Designing a minibinder against a Chloroflexota transcriptional regulator

The binder covers a mixed surface on this Chloroflexota transcriptional regulator: a hydrophobic patch on two strands, a helix bearing glutamates and aromatic residues, and loops containing prolines.

The target sequence is: MTTPSANTTSLTRQITIEAPAATVFKYLIDPDLMCTWMGQACVFEPFEGGEYRCEINENIVAGGKVLEVVQDEKIVYTFGWEGGENPVTVGSSRVEITLEESGGSTLVNLFHSELVAAVEEHGGGWDHYLARLAIAAAGGDAGPDPVANPPADA

The starting binder, 65 residues long, is: MRRRIRMNKEEAEKFLKYFPYLYFEVEEEDGYITVTSDESPGFLKFLLFLAFGYKYFFSSVFEDD

Predicted starting complex, target first:
């Protein structure tokens, strides 16, 4: 257990996805599946010390390091934004996602902590992306993410 | 629910460049550029943070439509 920084905040989110934990877990750690709900180019090396990187679009990249992976149950990685003029820099915050399977569905708990600023803004981002995860991991089509992709051809 | 964000010209140029695939209505109003969107307020705050970092609190006007 780590002691929280005196000048940081945290956020939590909880969603239920109609899929087994093993399926949801793949969408959290496989870069190709990650891109179905978040970003356009991702790296996730699923071991302690591995790289985390998610290109939201060509101008906006999140990065950090993987701290913990428990198969089908939990991932923990550090998080922050490359470049730009914001205080949430690469590695400066912590994302913990845990999965609890029940009745063919999975409860996903997200805890984003050690945020030096912008907790509300990150909550808005997670609301967007977790809604897409829920669709994709359940076998649906979340559609192109307009932050990263042109509108679907009509 | 449409949200309106008033920006100076430099801010609007950067914001639109950062999110070229999101739909925004853009108009000039009282020496500012007004960007209008159907996205939720929480998501719009996220986009403003991504584009401007902490500075969006001091350089942009955010209004509900």
């Amino acid at each position: 257990m780590t002691t929280p920084s005196a000048n940081t905040t945290s956020l939590t989110r909880q969603i239920t996805i109609e899929a087994p934990a093993a399926t949801v877990f793949k969408y959290l750690i496989d870069p190709d599946l990650m891109c179905t709900w978040m970003g356009q180019a991702c790296v996730f090396e699923p071991f302690e010390g591995g790289e985390y990187r998610c290109e939201i679009n060509e101008n906006i990249v999140a990065g950090g390091k993987v701290l913990e992976v428990v198969q089908d149950e939990k991932i923990v990685y550090t998080f922050g934004w490359e470049g730009g003029e914001n205080p949430v820099t690469v590695g400066s915050s912590r994302v913990e996602i845990t999965l609890e399977e029940s009745g063919g569905s999975t409860l996903v708990n997200l805890f984003h902590s050690e945020l030096v600023a912008a907790v509300e803004e990150h909550g808005g981002g997670w609301d967007h992306y977790l809604a897409r995860l829920a669709i994709a991991a359940a076998g649906g089509d979340a559609g192109p993410d307009p932050v990263a992709n042109p509108p679907a051809d009509a | 629910m449409r949200r309106r964000i008033r920006m100076n010209k430099e801010e609007a140029e950067k914001f639109l460049k950062y999110f070229p695939y999101l739909y925004f209505e853009v108009e000039e109003e009282d020496g500012y550029i007004t960007v209008t969107s159907d996205e939720s307020p929480g998501f719009l705050k996220f986009l403003l943070f991504l584009a401007f970092g902490y500075k969006y609190f001091f350089s942009s006007v955010f209004e509900d439509d």

All structures and binding effects here are computed, and none is measured. Each step makes changes to the incumbent, the best design so far. Residues belong to the binder unless marked as the target's.

Step 1. Problem: Y18 touches target N57, N59 and I60, and F19 touches target I60 and V147. Y21 lies along target P146 and A148 to P150, while G42 grazes the target helix. Does the binder bind better with Y18M+F19W+Y21R+G42S? Solution: Yes, it is predicted to, and the variant becomes the incumbent. M18 keeps only target I60, W19 keeps both partners, and S42 remains marginal. R21 hydrogen-bonds to the backbone of target D145 and N149. Arginine suits exposed carbonyls, though no single change can claim the gain.

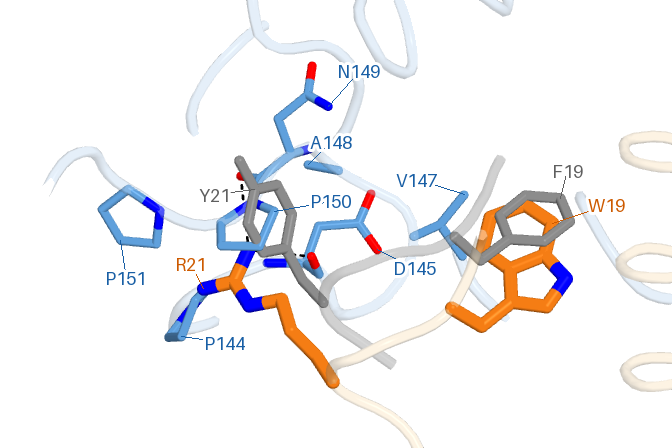
Y21R and F19W near target D145, V147 and N149, with old side chains gray, new ones orange and target residues blue. In every panel, a dashed line is a polar contact in that particular model; the description keeps to bonds found in a majority of the models.

Step 2. Problem: Loop residue L22 rests on target P146, while P41 in helix 2 has no steady partner. True or false: L22F+P41R binds less tightly than the incumbent. Solution: False; it is predicted to bind more tightly, and both changes carry forward. F22 covers target P146 and V147, R41 forms a salt bridge with target E120, and K45 gains one with target E121, although R21 loses its bond to target D145. Wider nonpolar contact and better charge pairing may both contribute.

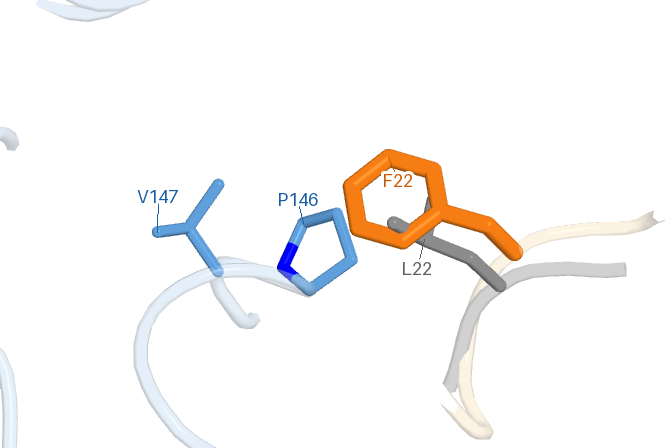
L22F beside target P146 and V147.

Step 3. Problem: M18 in helix 1 touches target I60, and F22 covers target P146 and V147. Is M18F+F22S a gain, a loss or a wash? Solution: A large predicted loss. F18 still reaches target I60, but S22 has no lasting contact, and R21 slips off target P146. Serine is probably too small and polar to replace the ring.

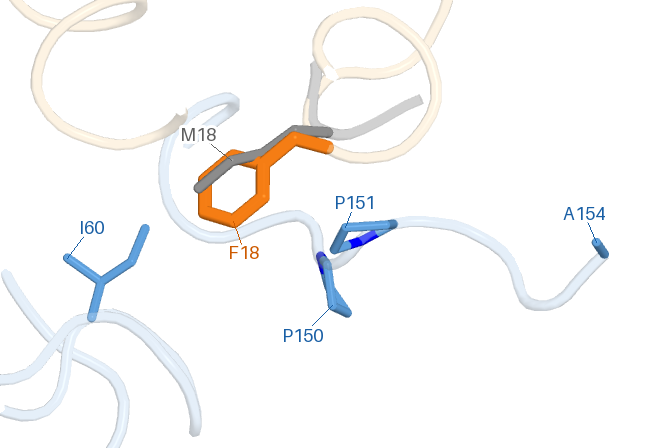
M18F with target I60, P150 and P151.

Step 4. Problem: In helix 2, F46 sits against target W81, E121, G125 and Y129, and F49 against target W81, N86, A118, E121 and H122. Would you judge F46Y+F49Y a better or a worse binder? Solution: Neither; predicted binding stays comparable, and the incumbent stands. Both rings keep their neighbours, while Y46 hydrogen-bonds to target Y129 and Y49 to target N86. The new bonds may only repay the cost of taking the hydroxyls out of water.

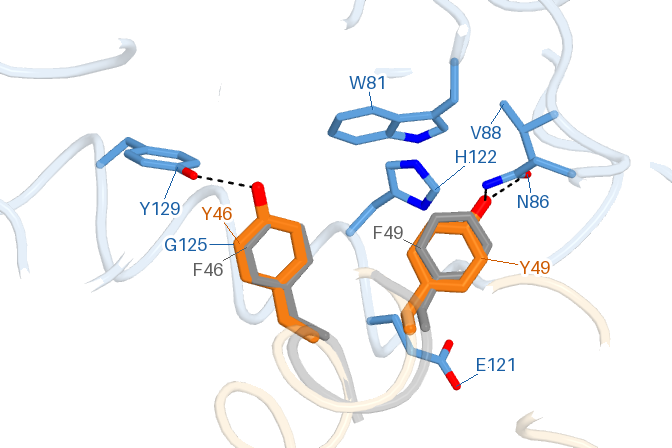
F46Y and F49Y among target W81, N86, E121 and Y129.

Step 5. Problem: K14 has no steady target contact, and F22 lies on target P146 and V147. May I ask whether K14A+F22W reduces the binder's hold? Solution: Yes, the modelled hold is greatly reduced. The binder shifts, W22 meets target P151 instead, and K45 loses its salt bridge to target E121. Since position 14 makes no contact either way, the likelier cause is that tryptophan is too bulky for this spot.

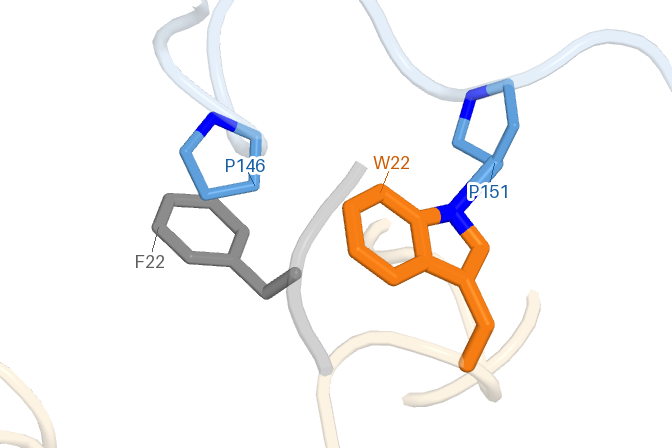
F22W near target P146 and P151, with the old binder laid onto the new pose.

Step 6. Problem: K45 forms salt bridges with target E120 and E121, and loop residue G53 brushes target E85 and N86. Does K45Y+G53H bind better? Solution: No, it is predicted to bind far worse. Y45 touches both glutamates but cannot pair with their charges, and H53 meets target G84. The lost salt bridges are a plausible cause, though replacing a flexible glycine may also strain the loop.

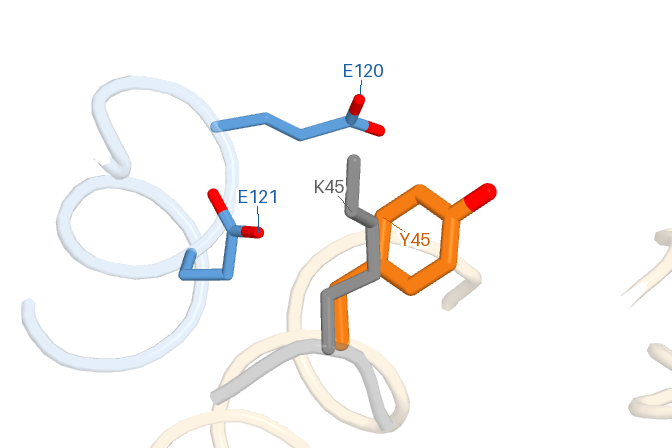
K45Y beside target E120 and E121.

Step 7. Problem: W19 touches target V147, while R3, K17 and S59 have no steady partners. True or false: R3H+K17R+W19F+S59I binds less tightly than the incumbent. Solution: False; computed binding is tighter, and all four changes are kept. R17 only grazes target N149, F19 skims target I60 and V147, and H3 and I59 stay out of contact. Elsewhere, F49 gains target P87 and Y54 gains target E85. The changed residues' own contacts do not explain the improvement.

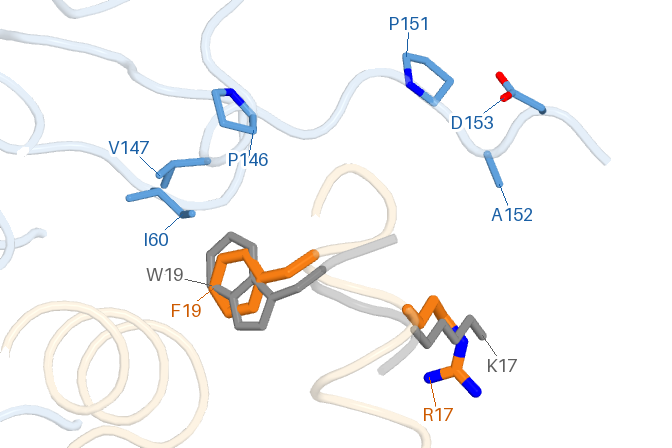
W19F and K17R with target I60, V147 and P151 to D153.

Step 8. Problem: R21 touches target P146, R41 pairs with target E120, L47 meets target V147, and L50 rests on target I60 and W81. A quick check on R21W+R41L+L47N+L50F: gain, loss or wash? Solution: A large predicted loss, with no reliable bound arrangement from which to read contacts. Removing a charge, making a nonpolar contact polar and adding bulk could each do harm.

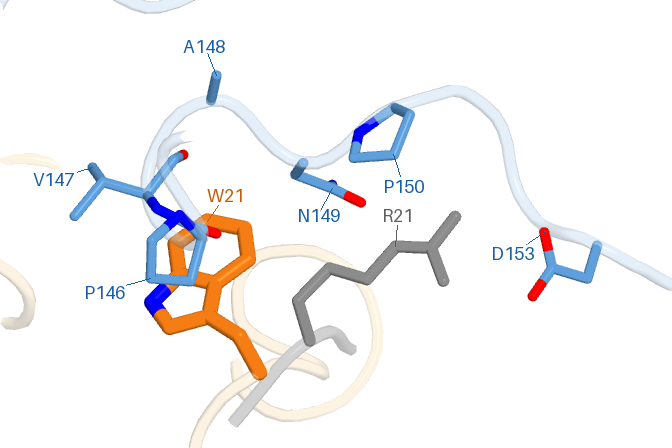
R21W near target P146 to P150, with the variant laid onto the earlier design's pose.

Step 9. Problem: M18 touches target I60, P20 target N149, F43 target H128 and V147, and Y56 target E121. Could you assess whether M18N+P20I+F43Q+Y56V makes a better or a worse binder? Solution: A far worse one, by prediction. N18 leaves target I60, Q43 keeps only target H128, I20 moves to target P150, and V56 retains target E121. F46 also loses target W81. Polar amides at 18 and 43 probably thin the hydrophobic interface.

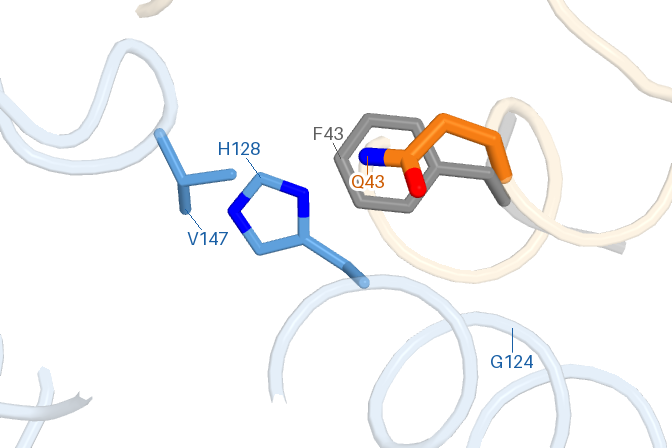
F43Q with target G124, H128 and V147.

Step 10. Problem: Neither R2, near the chain's start, nor E13, in helix 1, steadily touches the target. Does R2K+E13L loosen the binder's hold? Solution: No, the expected hold is about the same, and the changes are not kept. Neither new residue engages the target, which probably explains the indifference.

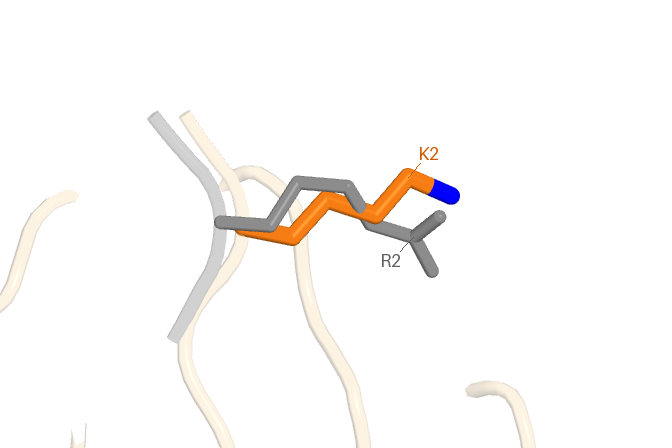
R2K, with no target residue close enough to be drawn.

Step 11. Problem: M18 touches target I60, R21 touches target P146, R41 pairs with target E120, and E39 has no steady partner. Does the binder do better with M18Y+R21F+E39D+R41P? Solution: No, predicted binding is far worse. Y18 recovers its original contacts, F21 moves to target P150 and P151, and D39 and P41 make no steady contact. The salt bridges from both 41 and 45 disappear, which may outweigh anything the aromatic rings add.

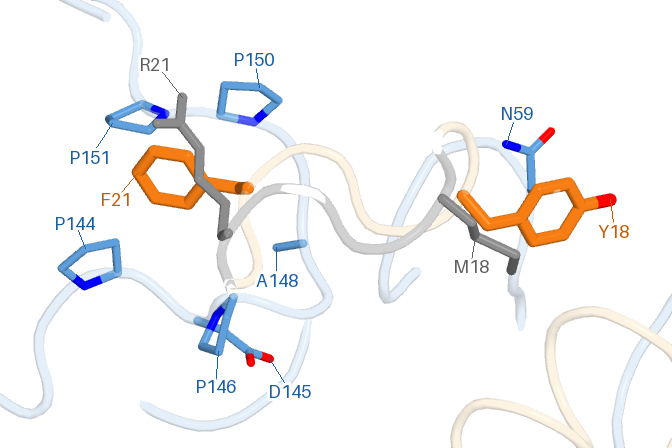
R21F and M18Y with target N59, P146, P150 and P151.

Step 12. Problem: F46 and F49 both lie against target W81 and E121, and R21 touches target P146. Y54, in helix 3, lines target E85 to P87 and hydrogen-bonds to that loop's backbone. True or false: R21Y+F46E+F49Q+Y54H binds less tightly. Solution: True, far less tightly in the prediction, which finds no dependable placement. Stripping two rings from the hydrophobic patch probably hurts, and E46 would bring a negative charge near target E121.

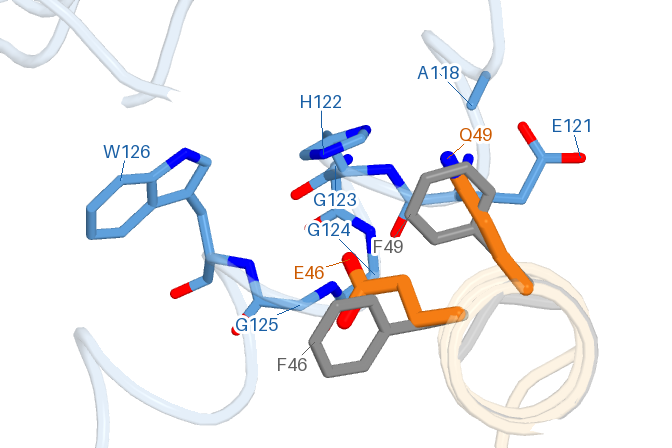
F49Q and F46E near target A118, E121, H122 and G125, with the variant laid onto the earlier design's pose.

Step 13. Problem: P20 touches target N149, F49 nestles between target W81, the N86 loop and the helix, and N8 and F57 lack steady contacts. Is N8K+P20S+F49Y+F57K a gain, a loss or a wash? Solution: A predicted wash, so the incumbent stays. S20 hydrogen-bonds to target N149, Y49 bonds to target N86 and the backbone of target V88, and the lysines find no partner. As in step 4, tyrosine seems to fit at 49 without its extra bonds paying off.

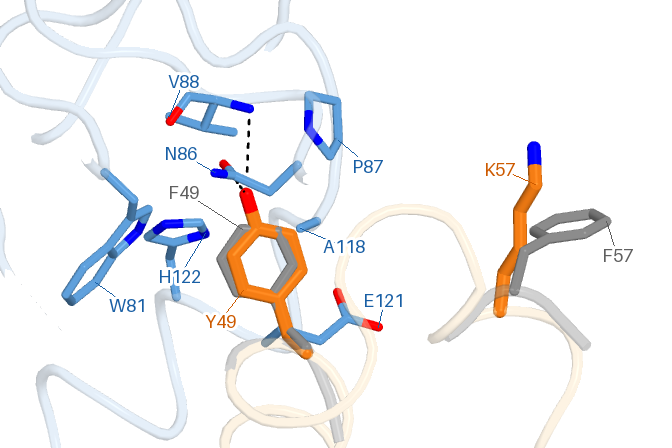
F49Y and F57K with target W81, N86, V88 and H122.

Step 14. Problem: F22 covers target P146 and V147, F43 meets target H128 and V147, P20 touches target N149, and Y56 touches target E121. Would you call P20R+F22H+F43Y+Y56L a better or a worse binder? Solution: A far worse binder, as modelled. R20 makes a backbone hydrogen bond with target P146, and L56 keeps target E121. However, H22 disengages, Y43 keeps only target H128, and R41 loses its salt bridge. The more polar rings may be poor company for target V147.

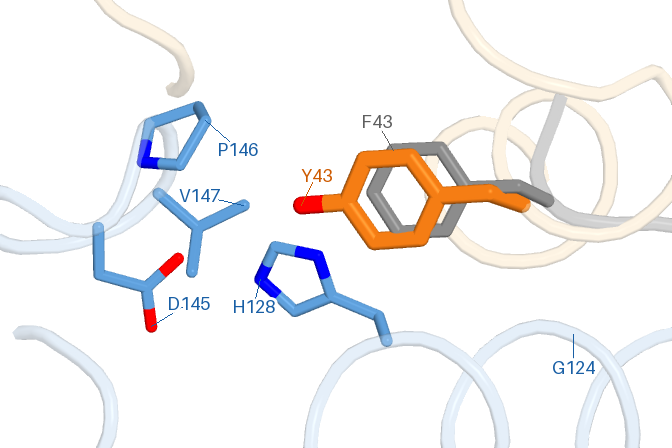
F43Y among target G124, H128, P146 and V147.

Step 15. Problem: F22 covers target P146 and V147, F46 and L50 share target W81, and G53 skims target E85 to P87. Might F22R+F46H+L50F+G53S reduce the hold? Solution: Yes, the computed hold falls sharply, and the binder's position becomes uncertain. Putting charged or polar groups in place of two phenylalanines is a likely cause, though crowding at 50 could contribute.

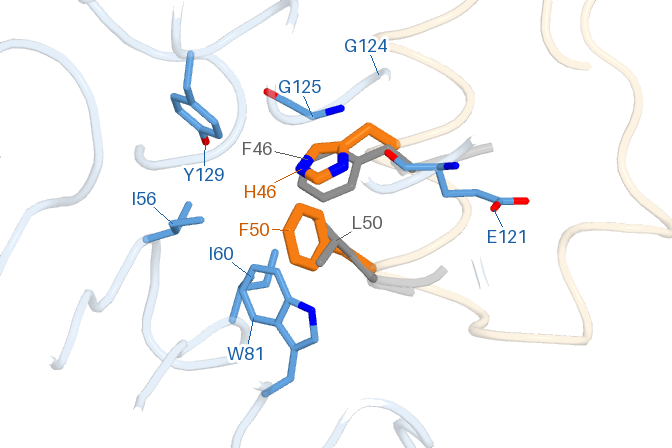
F46H and L50F with target I60, W81, G125 and Y129.

Step 16. Problem: L50 rests on target I60 and W81, F49 also meets target W81, F22 covers target P146 and V147, and F19 makes only glancing contact. Does F19W+F22Y+F49Y+L50R improve binding? Solution: No, predicted binding is far worse, with no trustworthy model of the complex. W19 and Y49 are tolerated in earlier steps, so suspicion falls on R50, a charge aimed at a hydrophobic patch, and on the hydroxyl of Y22.

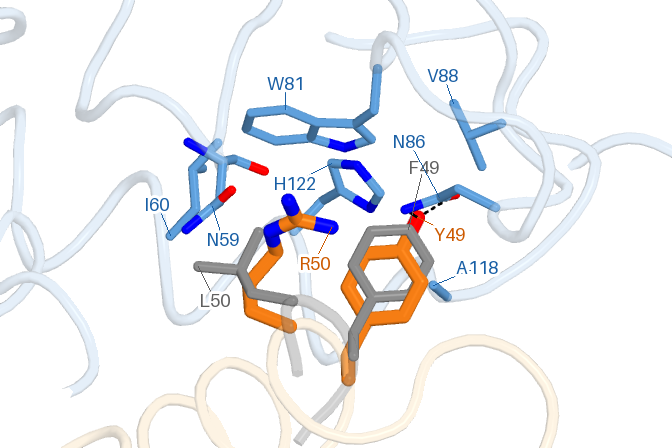
F49Y and L50R with target I60, W81, N86 and H122.

Step 17. Problem: Y54 grips target E85 to P87, which G53 only brushes. R21 touches target P146, and R17 grazes target N149. True or false: R17E+R21L+G53M+Y54R binds less tightly. Solution: True, it is expected to bind less tightly. L21 keeps target P146, M53 reaches target W81 and N86, and E17 has no partner. R54 turns to target N59, and giving up the loop's packing and hydrogen bonds probably costs more than M53 adds.

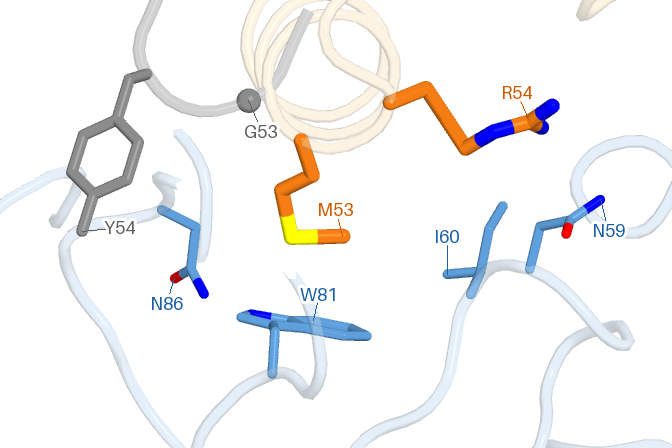
Y54R and G53M near target N59, W81 and N86, with the old binder laid onto the new pose.

Step 18. Problem: R41 and K45 pair with target E120 and E121, F46 spans target W81, E121, G125 and Y129, and Y54 holds target E85 to P87. R41H+K45R+F46L+Y54K: gain, loss or wash? Solution: A large predicted loss. R45 preserves its salt bridge, but H41 disengages, L46 touches only target E121 and H122, and K54 keeps only target P87. Both 46 and 49 lose target W81, suggesting that the centre loosens along with the edges.

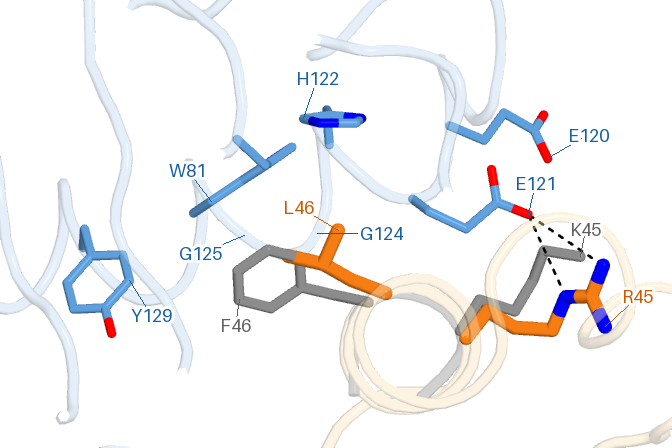
F46L and K45R with target W81, E120, E121 and Y129.

Step 19. Problem: F49 sits between target W81, the N86 loop and the helix, with F46 also on target W81. K45 pairs with target E121, and F19 skims target I60 and V147. May I ask whether F19L+K45L+F46Y+F49A weakens the hold? Solution: Yes, the predicted hold is much weaker, and no convincing arrangement emerges. Since Y46 is tolerated in step 4, the likelier causes are the gap left by A49 and the missing charge at 45.

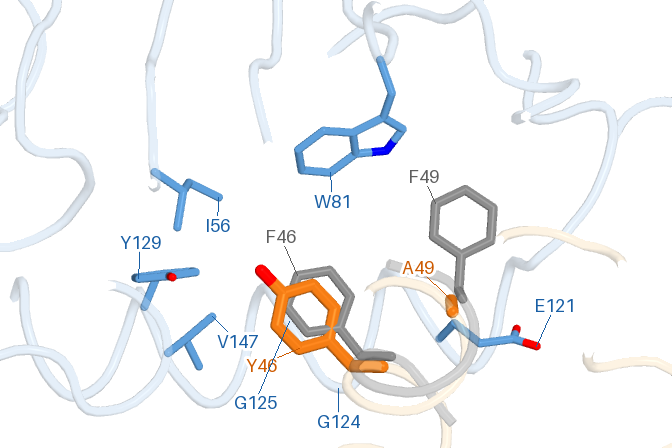
F46Y and F49A with target W81, E121, G125 and Y129.

The best design overall is the incumbent from step 7, which has a confidently modelled interface and is predicted to bind far better than the start. It carries R3H+K17R+Y18M+Y21R+L22F+P41R+G42S+S59I, with position 19 back at phenylalanine.

Its sequence is: MRHRIRMNKEEAEKFLRMFPRFYFEVEEEDGYITVTSDESRSFLKFLLFLAFGYKYFFISVFEDD

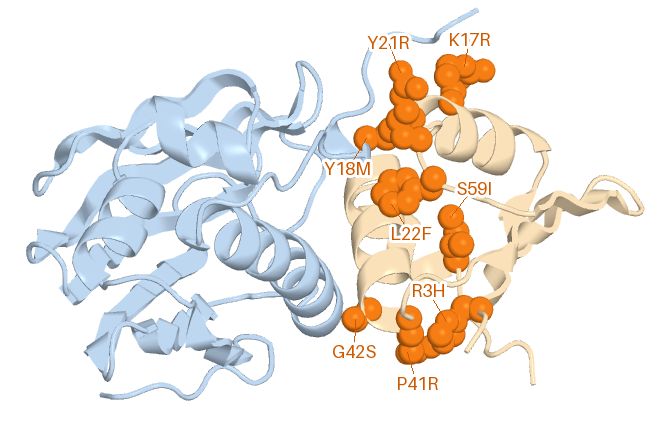
The whole final complex, with the target pale blue, the binder pale orange and side chains that differ from the start as orange spheres.

What does this target want from a binder? Because the changes come in groups, each position's role is an inference. The predictions favor a hydrophobic centre on helix 2, with aromatic rings at 46 and 49 against target W81 and the neighbouring helix, and leucine at 50 on target I60 and W81. Tyrosine is tolerated at 46 and 49 but shows no advantage over phenylalanine. Beside this centre, they favor phenylalanine at 22 on target P146 and V147, supported by nonpolar F43 and L47. At the edges, they favor positive side chains at 41 and 45 facing target E120 and E121, and tyrosine at 54 along target E85 to P87.

The predictions argue against polar or oversized residues at 22, against small or charged residues in the centre, and against removing the positive charges opposite the glutamates. They favor keeping close nonpolar packing and charge pairing together over simply adding hydrogen bonds.